# Minibinder design against methylated-DNA--protein-cysteine methyltransferase

The target is methylated-DNA--protein-cysteine methyltransferase from Poribacteria bacterium, possibly a single domain of it.

Target sequence: MQVIGESSCISRLSFDDIPPLTTPEIPDVPILSNAYDILTRYFAGEKVDFYPVPLTLCGGTEFQIAVWNTIREIPYGETRTYKWVAEQIGKPKAVRAVGGAVGANPISILIPCHRVIGSNGKLGGYGGGIERKRLLLQLEGYPVETLK

Starting binder sequence: GSEEEAKRYAERAILIAEDMLEDYLKNRNNELYKYATRSIILLYVDAAIRQYNPHATDEEVKEKIIELMEKVGMSEKEVEEMIKAYEKFMKRFQ

The predicted pose of the binder on its target:
Amino acid sequence: MQVIGESSCISRLSFDDIPPLTTPEIPDVPILSNAYDILTRYFAGEKVDFYPVPLTLCGGTEFQIAVWNTIREIPYGETRTYKWVAEQIGKPKAVRAVGGAVGANPISILIPCHRVIGSNGKLGGYGGGIERKRLLLQLEGYPVETLK
Amino acid sequence: GSEEEAKRYAERAILIAEDMLEDYLKNRNNELYKYATRSIILLYVDAAIRQYNPHATDEEVKEKIIELMEKVGMSEKEVEEMIKAYEKFMKRFQ
């Protein structure tokens, strides 16, 4: 069995093709089984915490990694704004750049970029498509009907 | 001992891989579930096969993956879609 990134971490999960900029190694069987169990429970409607799933953020700029780590802290069923993320990383004027980093998320769902929305109540973009973003929020019990 | 225990672990991993493929089929109408789990399932199945047969070639692993998908009742179209995703996914690790 071959390990992706570090032996104990998941470095890539995507709705689409994995970008070719890095060559992550395959996580071992127990890590994959744990991630599968958590996602299965999530899609069954259970309130799960993705934060304990071990992730190695291979590649990405220092800025992107800061954004992704901040997003990992957003609780199940809650949202934060792109502006909030920019403020948390100490770059309050970099809201557009935060949006770019959100779209470059290498580990969909486990880095919950779907929980980042616009300050005006609009969903904003999502790497897996805006409809998937809406459905993920709805699954988490977020009142999606209040979004513009 | 430890060799026999490793064999039992590998056999159990294959059974778990089959269960994951069955779960994928049970959820074929749930687009979010499919996209969220597909990569993890394919990685697990690949890893389980290689633990079971450490000397398997990449082609033998792919053939076994297809066999498991057919065993759990995947349609030809579903197998083609999964194998296409598997091939794209695995090219990044070679």
């Amino acid at each position: 069995m071959q390990v992706i990134g570090e032996s104990s971490c998941i470095s890539r999960l995507s709705f689409d093709d994995i970008p070719p900029l890095t060559t992550p190694e395959i996580p071992d069987v127990p890590i994959l089984s744990n991630a599968y169990d958590i996602l299965t429970r999530y899609f069954a409607g259970e309130k799960v915490d993705f934060y304990p799933v071990p992730l190695t953020l291979c590649g990405g700029t220092e800025f992107q990694i800061a954004v992704w780590n901040t997003i990992r802290e957003i609780p199940y069923g809650e949202t934060r704004t792109y502006k909030w993320v920019a403020e948390q990383i100490g770059k309050p004027k970099a809201v557009r750049a935060v949006g770019g980093a959100v779209g470059a998320n290498p580990i969909s769902i486990l880095i919950p970029c779907h929980r980042v929305i616009g300050s005006n109540g609009k969903l904003g973009g999502y790497g897996g498509g805006i409809e998937r973003k809406r459905l993920l929020l709805q699954l988490e019990g977020y009142p999606v009907e209040t979004l513009k | 001992g430890s060799e026999e225990e490793a064999k039992r672990y590998a056999e159990r991993a294959i059974l778990i891989a089959e269960d994951m493929l069955e779960d994928y089929l049970k959820n074929r109408n749930n687009e979010l579930y499919k996209y969220a789990t597909r990569s993890i399932i394919l990685l697990y199945v690949d890893a389980a096969i290689r633990q079971y047969n450490p000397h398997a070639t990449d082609e033998e692993v792919k053939e076994k993956i297809i066999e498991l998908m057919e065993k759990v009742g995947m349609s030809e179209k579903e197998v083609e879609e999964m194998i296409k995703a598997y091939e794209k996914f695995m090219k990044r690790f070679q």

All structures and mutation effects described here come from computational prediction, and none is measured.

Candidate 1. The binder mutations Y33I, A36M and R38N are strongly disfavored by the calculation. In the starting design, Y33 on helix 2 hydrogen bonds to target Y36 and lies against target F43, which the binder's small A36 also meets. Binder R38 has no consistent partner. The variant cannot be placed reliably on the target, so its contacts are unknown. Losing an aromatic ring and adding a long methionine beside target F43 could both spoil the fit. The starting design remains the incumbent, the best design so far.

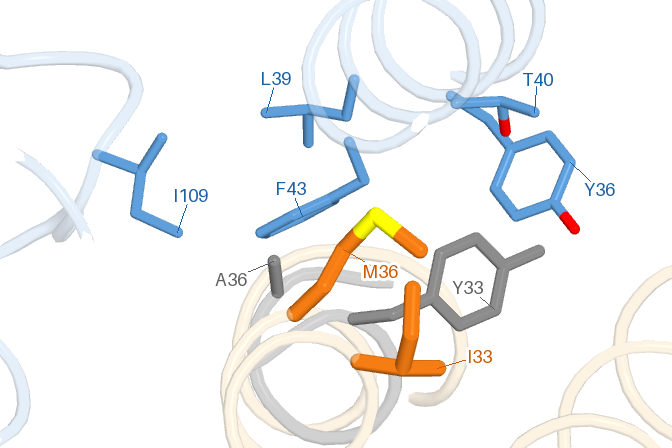
Binder mutations A36M and Y33I near target Y36, L39, T40, F43 and I109, with old side chains in gray, new ones in orange and target residues in blue. The close-ups each come from a single predicted structure, whose polar contacts are dashed; the discussion ignores those that don't recur across predictions.

Candidate 2. With Y33F and I40M, both on helix 2, predicted binding is reduced. Binder F33 keeps the contact with target F43 and adds T40, but has no hydroxyl to bond to target Y36. Binder I40 sits against target L13, A35 and Y36, whereas methionine trades L13 for L32 as the binder repositions. The cost could come from the lost hydrogen bond or from replacing a compact, branched side chain with a flexible one. Neither mutation is kept.

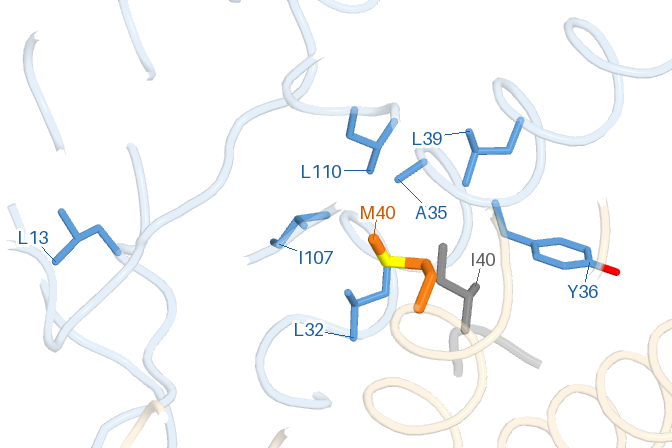
Binder mutation I40M among target L13, L32, A35, Y36 and L39.

Candidate 3. Y35F and R38G leave predicted binding essentially unchanged. The ring at binder position 35, on helix 2, moves from target F15 to target R132, and binder L43 loses its contact with target L32. Binder position 38 has no lasting contact as either arginine or glycine. Neither the tyrosine hydroxyl nor the arginine appears essential here, and the incumbent stays.

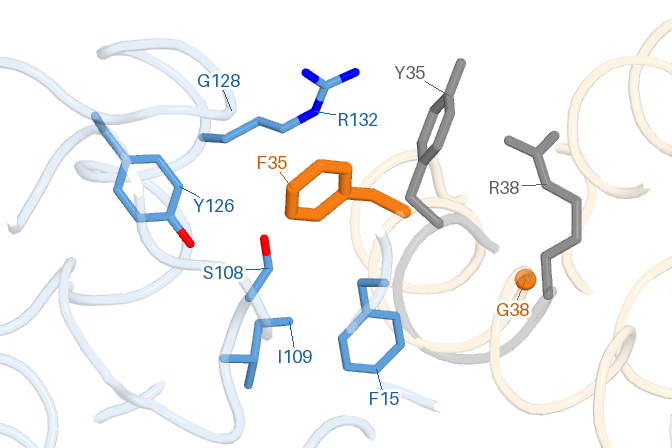
Binder mutations Y35F and R38G, shown with target F15, S108, I109 and R132.

Candidate 4. Predicted affinity rises with Y35W and F93G. Where binder Y35 rests on target F15, the tryptophan settles among target S108, I109, Y126, G128 and R132, and the binder adopts a new orientation. A broad indole ring suits such a site, since it can cover both loop backbone and the nonpolar parts of side chains. On helix 4, the glycine gives up the contact between binder F93 and target I26. The tryptophan is the likelier source of the gain, although the two are not tested separately. Both are carried forward in the new incumbent.

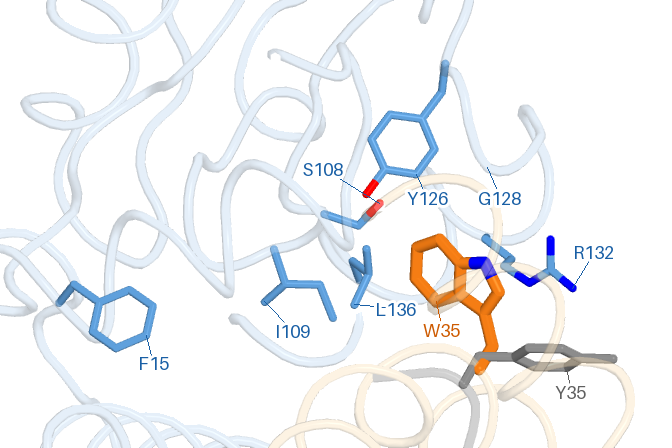
Binder mutation Y35W with target F15, S108, I109, Y126, G128 and R132.

Candidate 5. Adding A36V and I41T on helix 2 gives what is expected to be a weaker binder. Valine keeps the alanine's contact with target F43 and also reaches I109, while threonine only grazes target Y36, against which binder I41 fits well. The binder also moves on the target. A smaller, more polar residue at 41 probably covers the tyrosine less well, and the valine may crowd a tight spot despite its extra contact. The incumbent is retained.

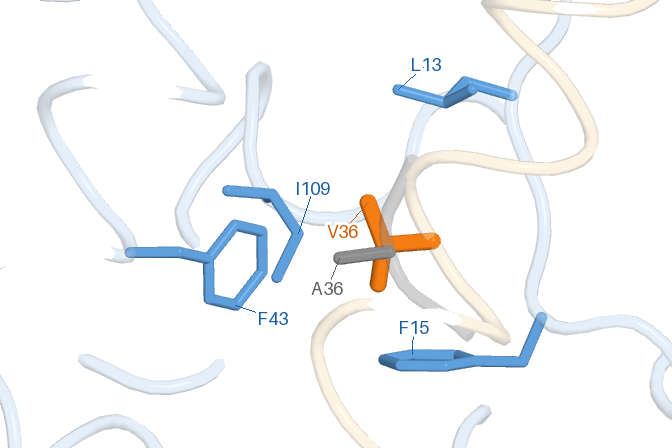
Binder mutation A36V beside target F43 and I109.

Candidate 6. Predicted affinity falls sharply with W35F, T37V and Y44L. Binder F35 just brushes target S108, leaving most of the tryptophan's site empty. Binder Y44, further along helix 2, spans target V29, L32 and S33, but leucine reaches only L32. Valine at binder position 37 gains target Y36, where threonine has only a glancing contact with target L39. In the altered arrangement, binder I41 also loses target Y36 and binder L43 loses target L32. Shrinking two large aromatics together plausibly loosens the whole helix, and the mutations are discarded.

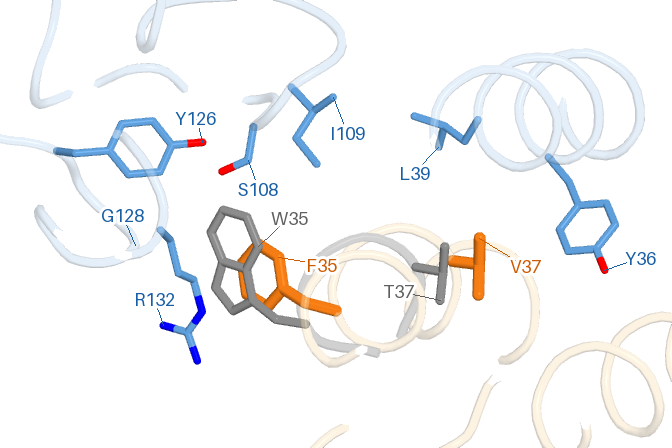
Binder mutations W35F and T37V with target Y36, L39, S108, I109, Y126 and R132.

Candidate 7. The calculation is about indifferent to I41Y and Q94S. Tyrosine at binder position 41 lies against target Y36 as isoleucine does, and the C-terminal residue 94 stays out of the interface. As the binder resettles, its M20 backbone bonds to target Y36 in place of binder D23, while binder D23 and Y33 pick up target T40. Position 41 seems to tolerate a larger ring, but the rearranged contacts bring no net gain and the incumbent stands.

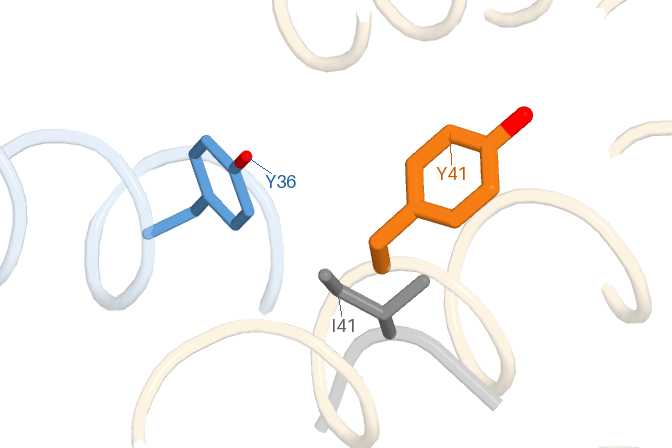
Binder mutation I41Y next to target Y36.

Candidate 8. The combination of W35F, A47L and Q51D is disfavored by the calculation. Binder F35 contacts target F15 and R132 but loses the loop residues that tryptophan covers. Later in helix 2, leucine at 47 only skims target P27, D28, V29 and L32, and aspartate at 51 drops the glutamine's faint contact with target V29. The binder moves, bringing its Y33 against target T40. These small additions apparently cannot make up for the smaller ring at 35, and none of the mutations is kept.

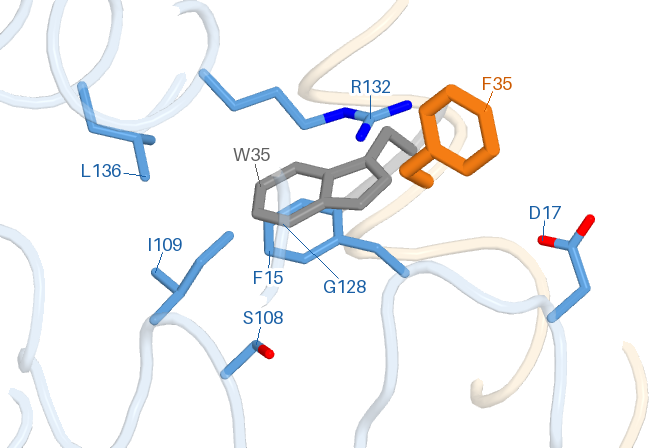
Binder mutation W35F with target F15, S108, I109, G128 and R132.

Candidate 9. D23Y, L32Y and I40N are expected to make a much weaker binder. In the incumbent, D23 on helix 1 hydrogen bonds to target Y36. On helix 2, binder L32 fits against target F43, R132 and L136, and binder I40 against target L32, A35 and Y36. The variant has no dependable predicted placement. Asparagine would put a polar amide on a hydrophobic patch, and the tyrosines may be too bulky, but the responsibility cannot be divided among them. The incumbent is unchanged.

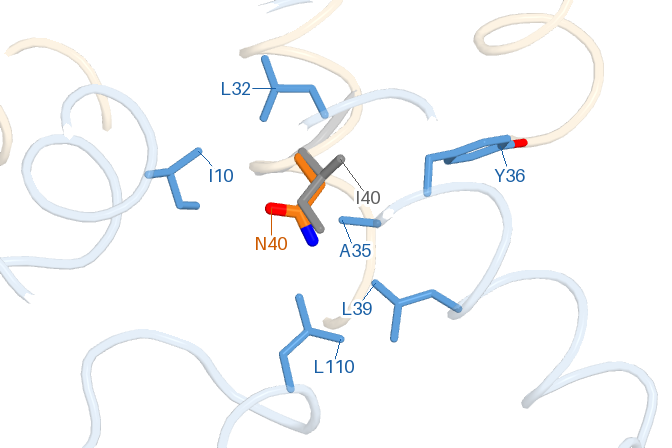
Binder mutation I40N near target L32, A35, Y36, L39 and L110, with the variant superimposed on the earlier design's pose.

Candidate 10. Predicted binding is reduced by W35Y and R92K. With the binder displaced, its Y35 makes only slight contact with target R132 and none with the rest of the tryptophan's site. Position 92, on binder helix 4, has no regular partner as either arginine or lysine. Because that mutation is conservative and makes no contact, the comparison points strongly to the value of the indole at 35. The incumbent keeps its place.

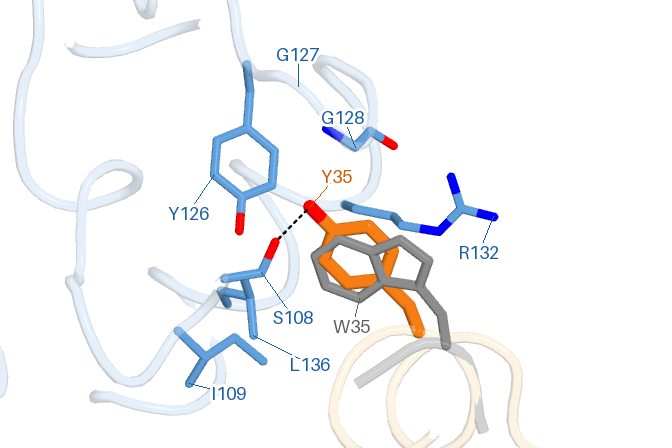
Binder mutation W35Y among target S108, I109, Y126, G128 and R132.

Candidate 11. With S39N and Y44R on helix 2, predicted affinity falls. Binder S39 has no stable partner in the incumbent, while asparagine touches target M1 and bonds to its backbone as the binder changes position. Arginine at 44 keeps target L32 and hydrogen bonds to target S33, but loses V29. New hydrogen bonds, one of them to a possibly mobile chain end, seem a poor exchange for an aromatic ring over hydrophobic residues. Both mutations are dropped.

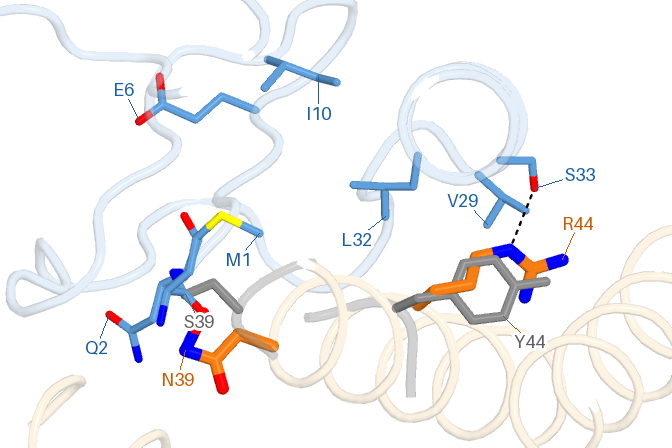
Binder mutations Y44R and S39N with target M1, V29, L32 and S33.

Candidate 12. D19R and Y33F are favored by the calculation. Binder F33 gives up the hydrogen bond to target Y36 and lies against target T40 and F43. Position 19, on binder helix 1, has no persistent contact before or after, so any effect of its charge reversal is presumably indirect. The binder adjusts, and its R92 gains a salt bridge to target D17 and a contact with target P19. Y33F also appears in the disfavored candidate 2, which suggests that I40M or the earlier background is the problem there. Both mutations pass into the new incumbent.

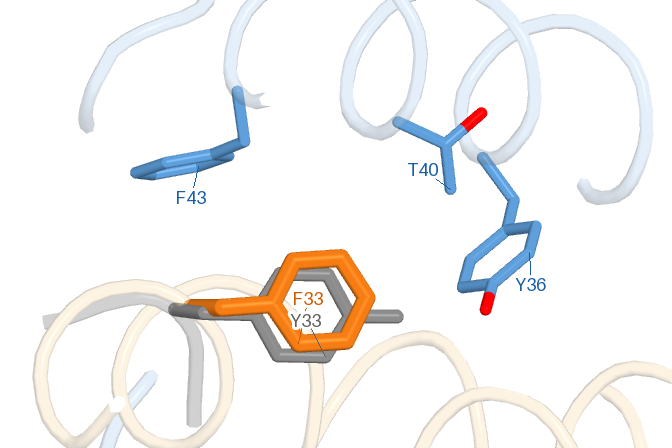
Binder mutation Y33F beside target Y36, T40 and F43.

Candidate 13. Predicted binding is improved by A13D, A36G and S39Q. On helix 1, binder D13 makes fuller contact with target V29 than alanine does. Binder G36 only lightly meets target L39, F43 and I109, and the hydrogen bond from binder position 39 moves from the backbone of target S14 to that of P106. In the new orientation, binder T37 gains target F43 and binder I40 gains target L39 and L110. Binder M20 loses target S33, and binder R92 loses target D17 and P19. Removing the methyl group at 36 may let helix 2 sit closer, though no mutation is isolated. All three are carried forward.

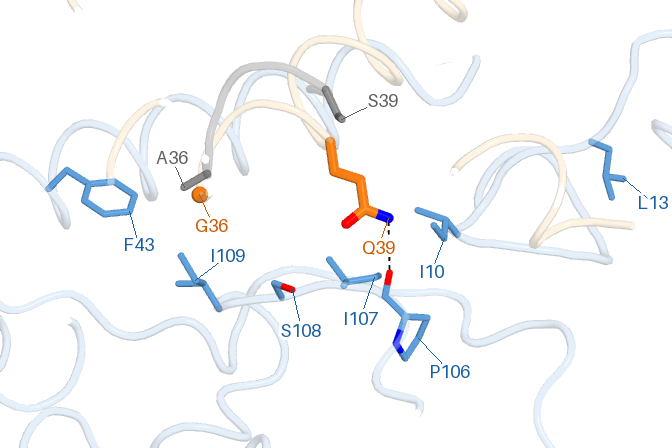
Binder mutations S39Q and A36G with target F43, P106, I107, S108 and I109.

Candidate 14. The calculation strongly disfavors T37Q and Q39Y. Binder Q37 extends the threonine's contact with target F43 to Y36 and L39, and hydrogen bonds to target T40. Binder Y39 leans on target L13 and loses the bond to the target P106 backbone. The binder is displaced, and its I40 comes away from target L39 and L110. The larger side chains may prop helix 2 off the hydrophobic surface even as they make contacts of their own. The incumbent holds.

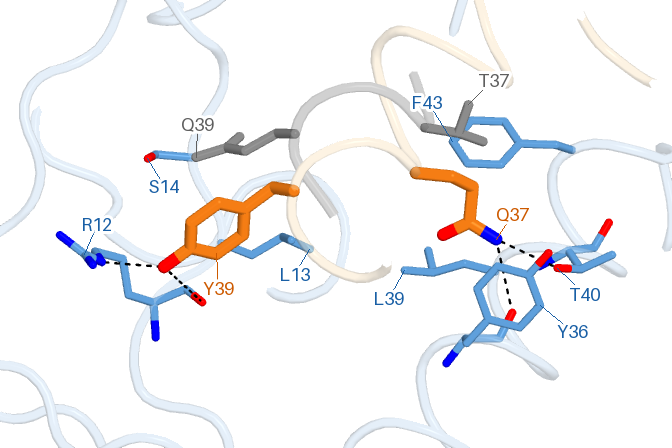
Binder mutations Q39Y and T37Q with target L13, Y36, L39, T40 and F43.

Candidate 15. With W35D, T37W and A48L, predicted affinity falls steeply. In the incumbent, binder W35 fills its site, now including target L136, binder T37 meets target F43, and binder A48 is at the fringe of target V29. No trustworthy bound arrangement emerges for the variant. Aspartate could in principle pair with target R132 but cannot replace the indole's surface, and tryptophan at 37 probably lacks room. The mutations are not adopted.

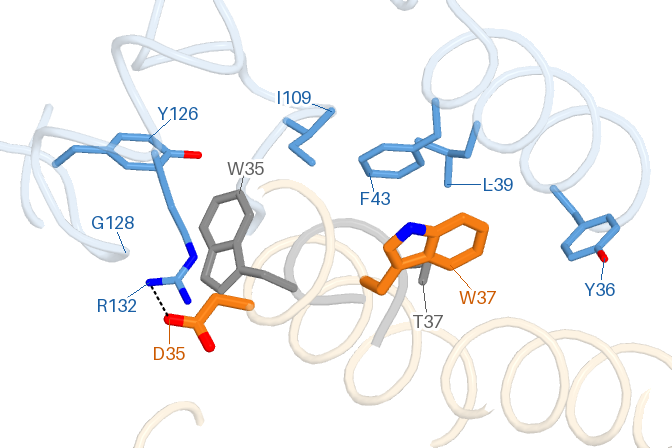
Binder mutations W35D and T37W near target Y36, F43, I109, Y126 and R132.

Candidate 16. D13E and A47P give a design expected to be a far weaker binder. Binder E13 leaves target V29 and only grazes P30. Binder A47 lightly touches target R12, D28, V29 and L32, whereas proline just reaches S11 in a changed orientation. These modest contact losses hardly explain so large a drop. Proline lacks the backbone NH needed within a helix, so distortion of helix 2 is a plausible cause. Neither mutation is kept.

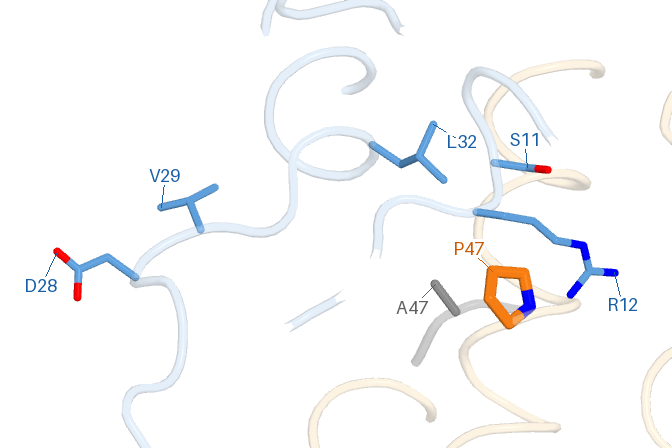
Binder mutation A47P with target S11, R12, D28, V29 and L32.

The best design overall is candidate 13, which carries A13D, D19R, Y33F, Y35W, A36G, S39Q and F93G. Its predicted binding is much better than the starting design's, and its interface is modelled with confidence.

Final binder sequence: GSEEEAKRYAERDILIAERMLEDYLKNRNNELFKWGTRQIILLYVDAAIRQYNPHATDEEVKEKIIELMEKVGMSEKEVEEMIKAYEKFMKRGQ

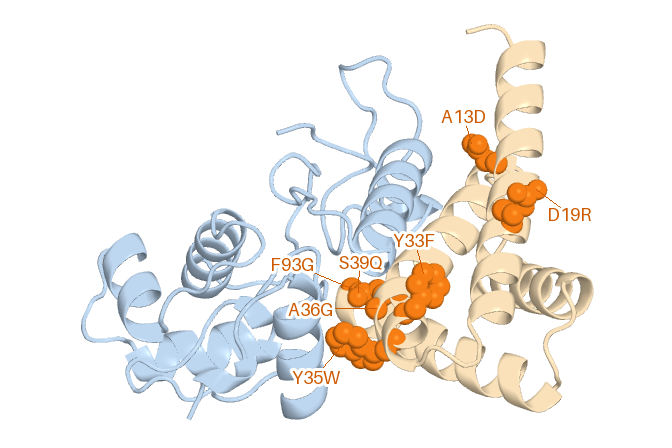
The final complex, with the target in pale blue, the binder in pale orange and side chains that differ from the start as orange spheres.

Against this target, the predictions favor a closely seated helix 2 with large hydrophobic side chains in specific places. The best supported is tryptophan at binder position 35, against target S108, I109, Y126, G128, R132 and L136. The favored design also has binder L32 and F33 around target F43, binder I40 on target A35, Y36, L39 and L110, and binder Y44 across target V29, L32 and S33. Binder position 41 accepts isoleucine or tyrosine against target Y36, which binder M20 and D23 also engage from helix 1.

Between these anchors, the predictions favor small residues, with glycine at binder position 36 and threonine at 37. Polar contacts complete the interface: binder Q39 bonds to the target P106 backbone, and binder D46 pairs with target R12. Binder R50 lies close to that same arginine, a possible repulsion that remains untested.

The calculations disfavor candidates that shrink binder W35 or replace Y44, add bulk at 36 or 37, put methionine or asparagine at 40, or introduce proline into helix 2. Every candidate combines mutations, so these preferences are inferences, and new contacts appear to help only when the main hydrophobic anchors stay seated.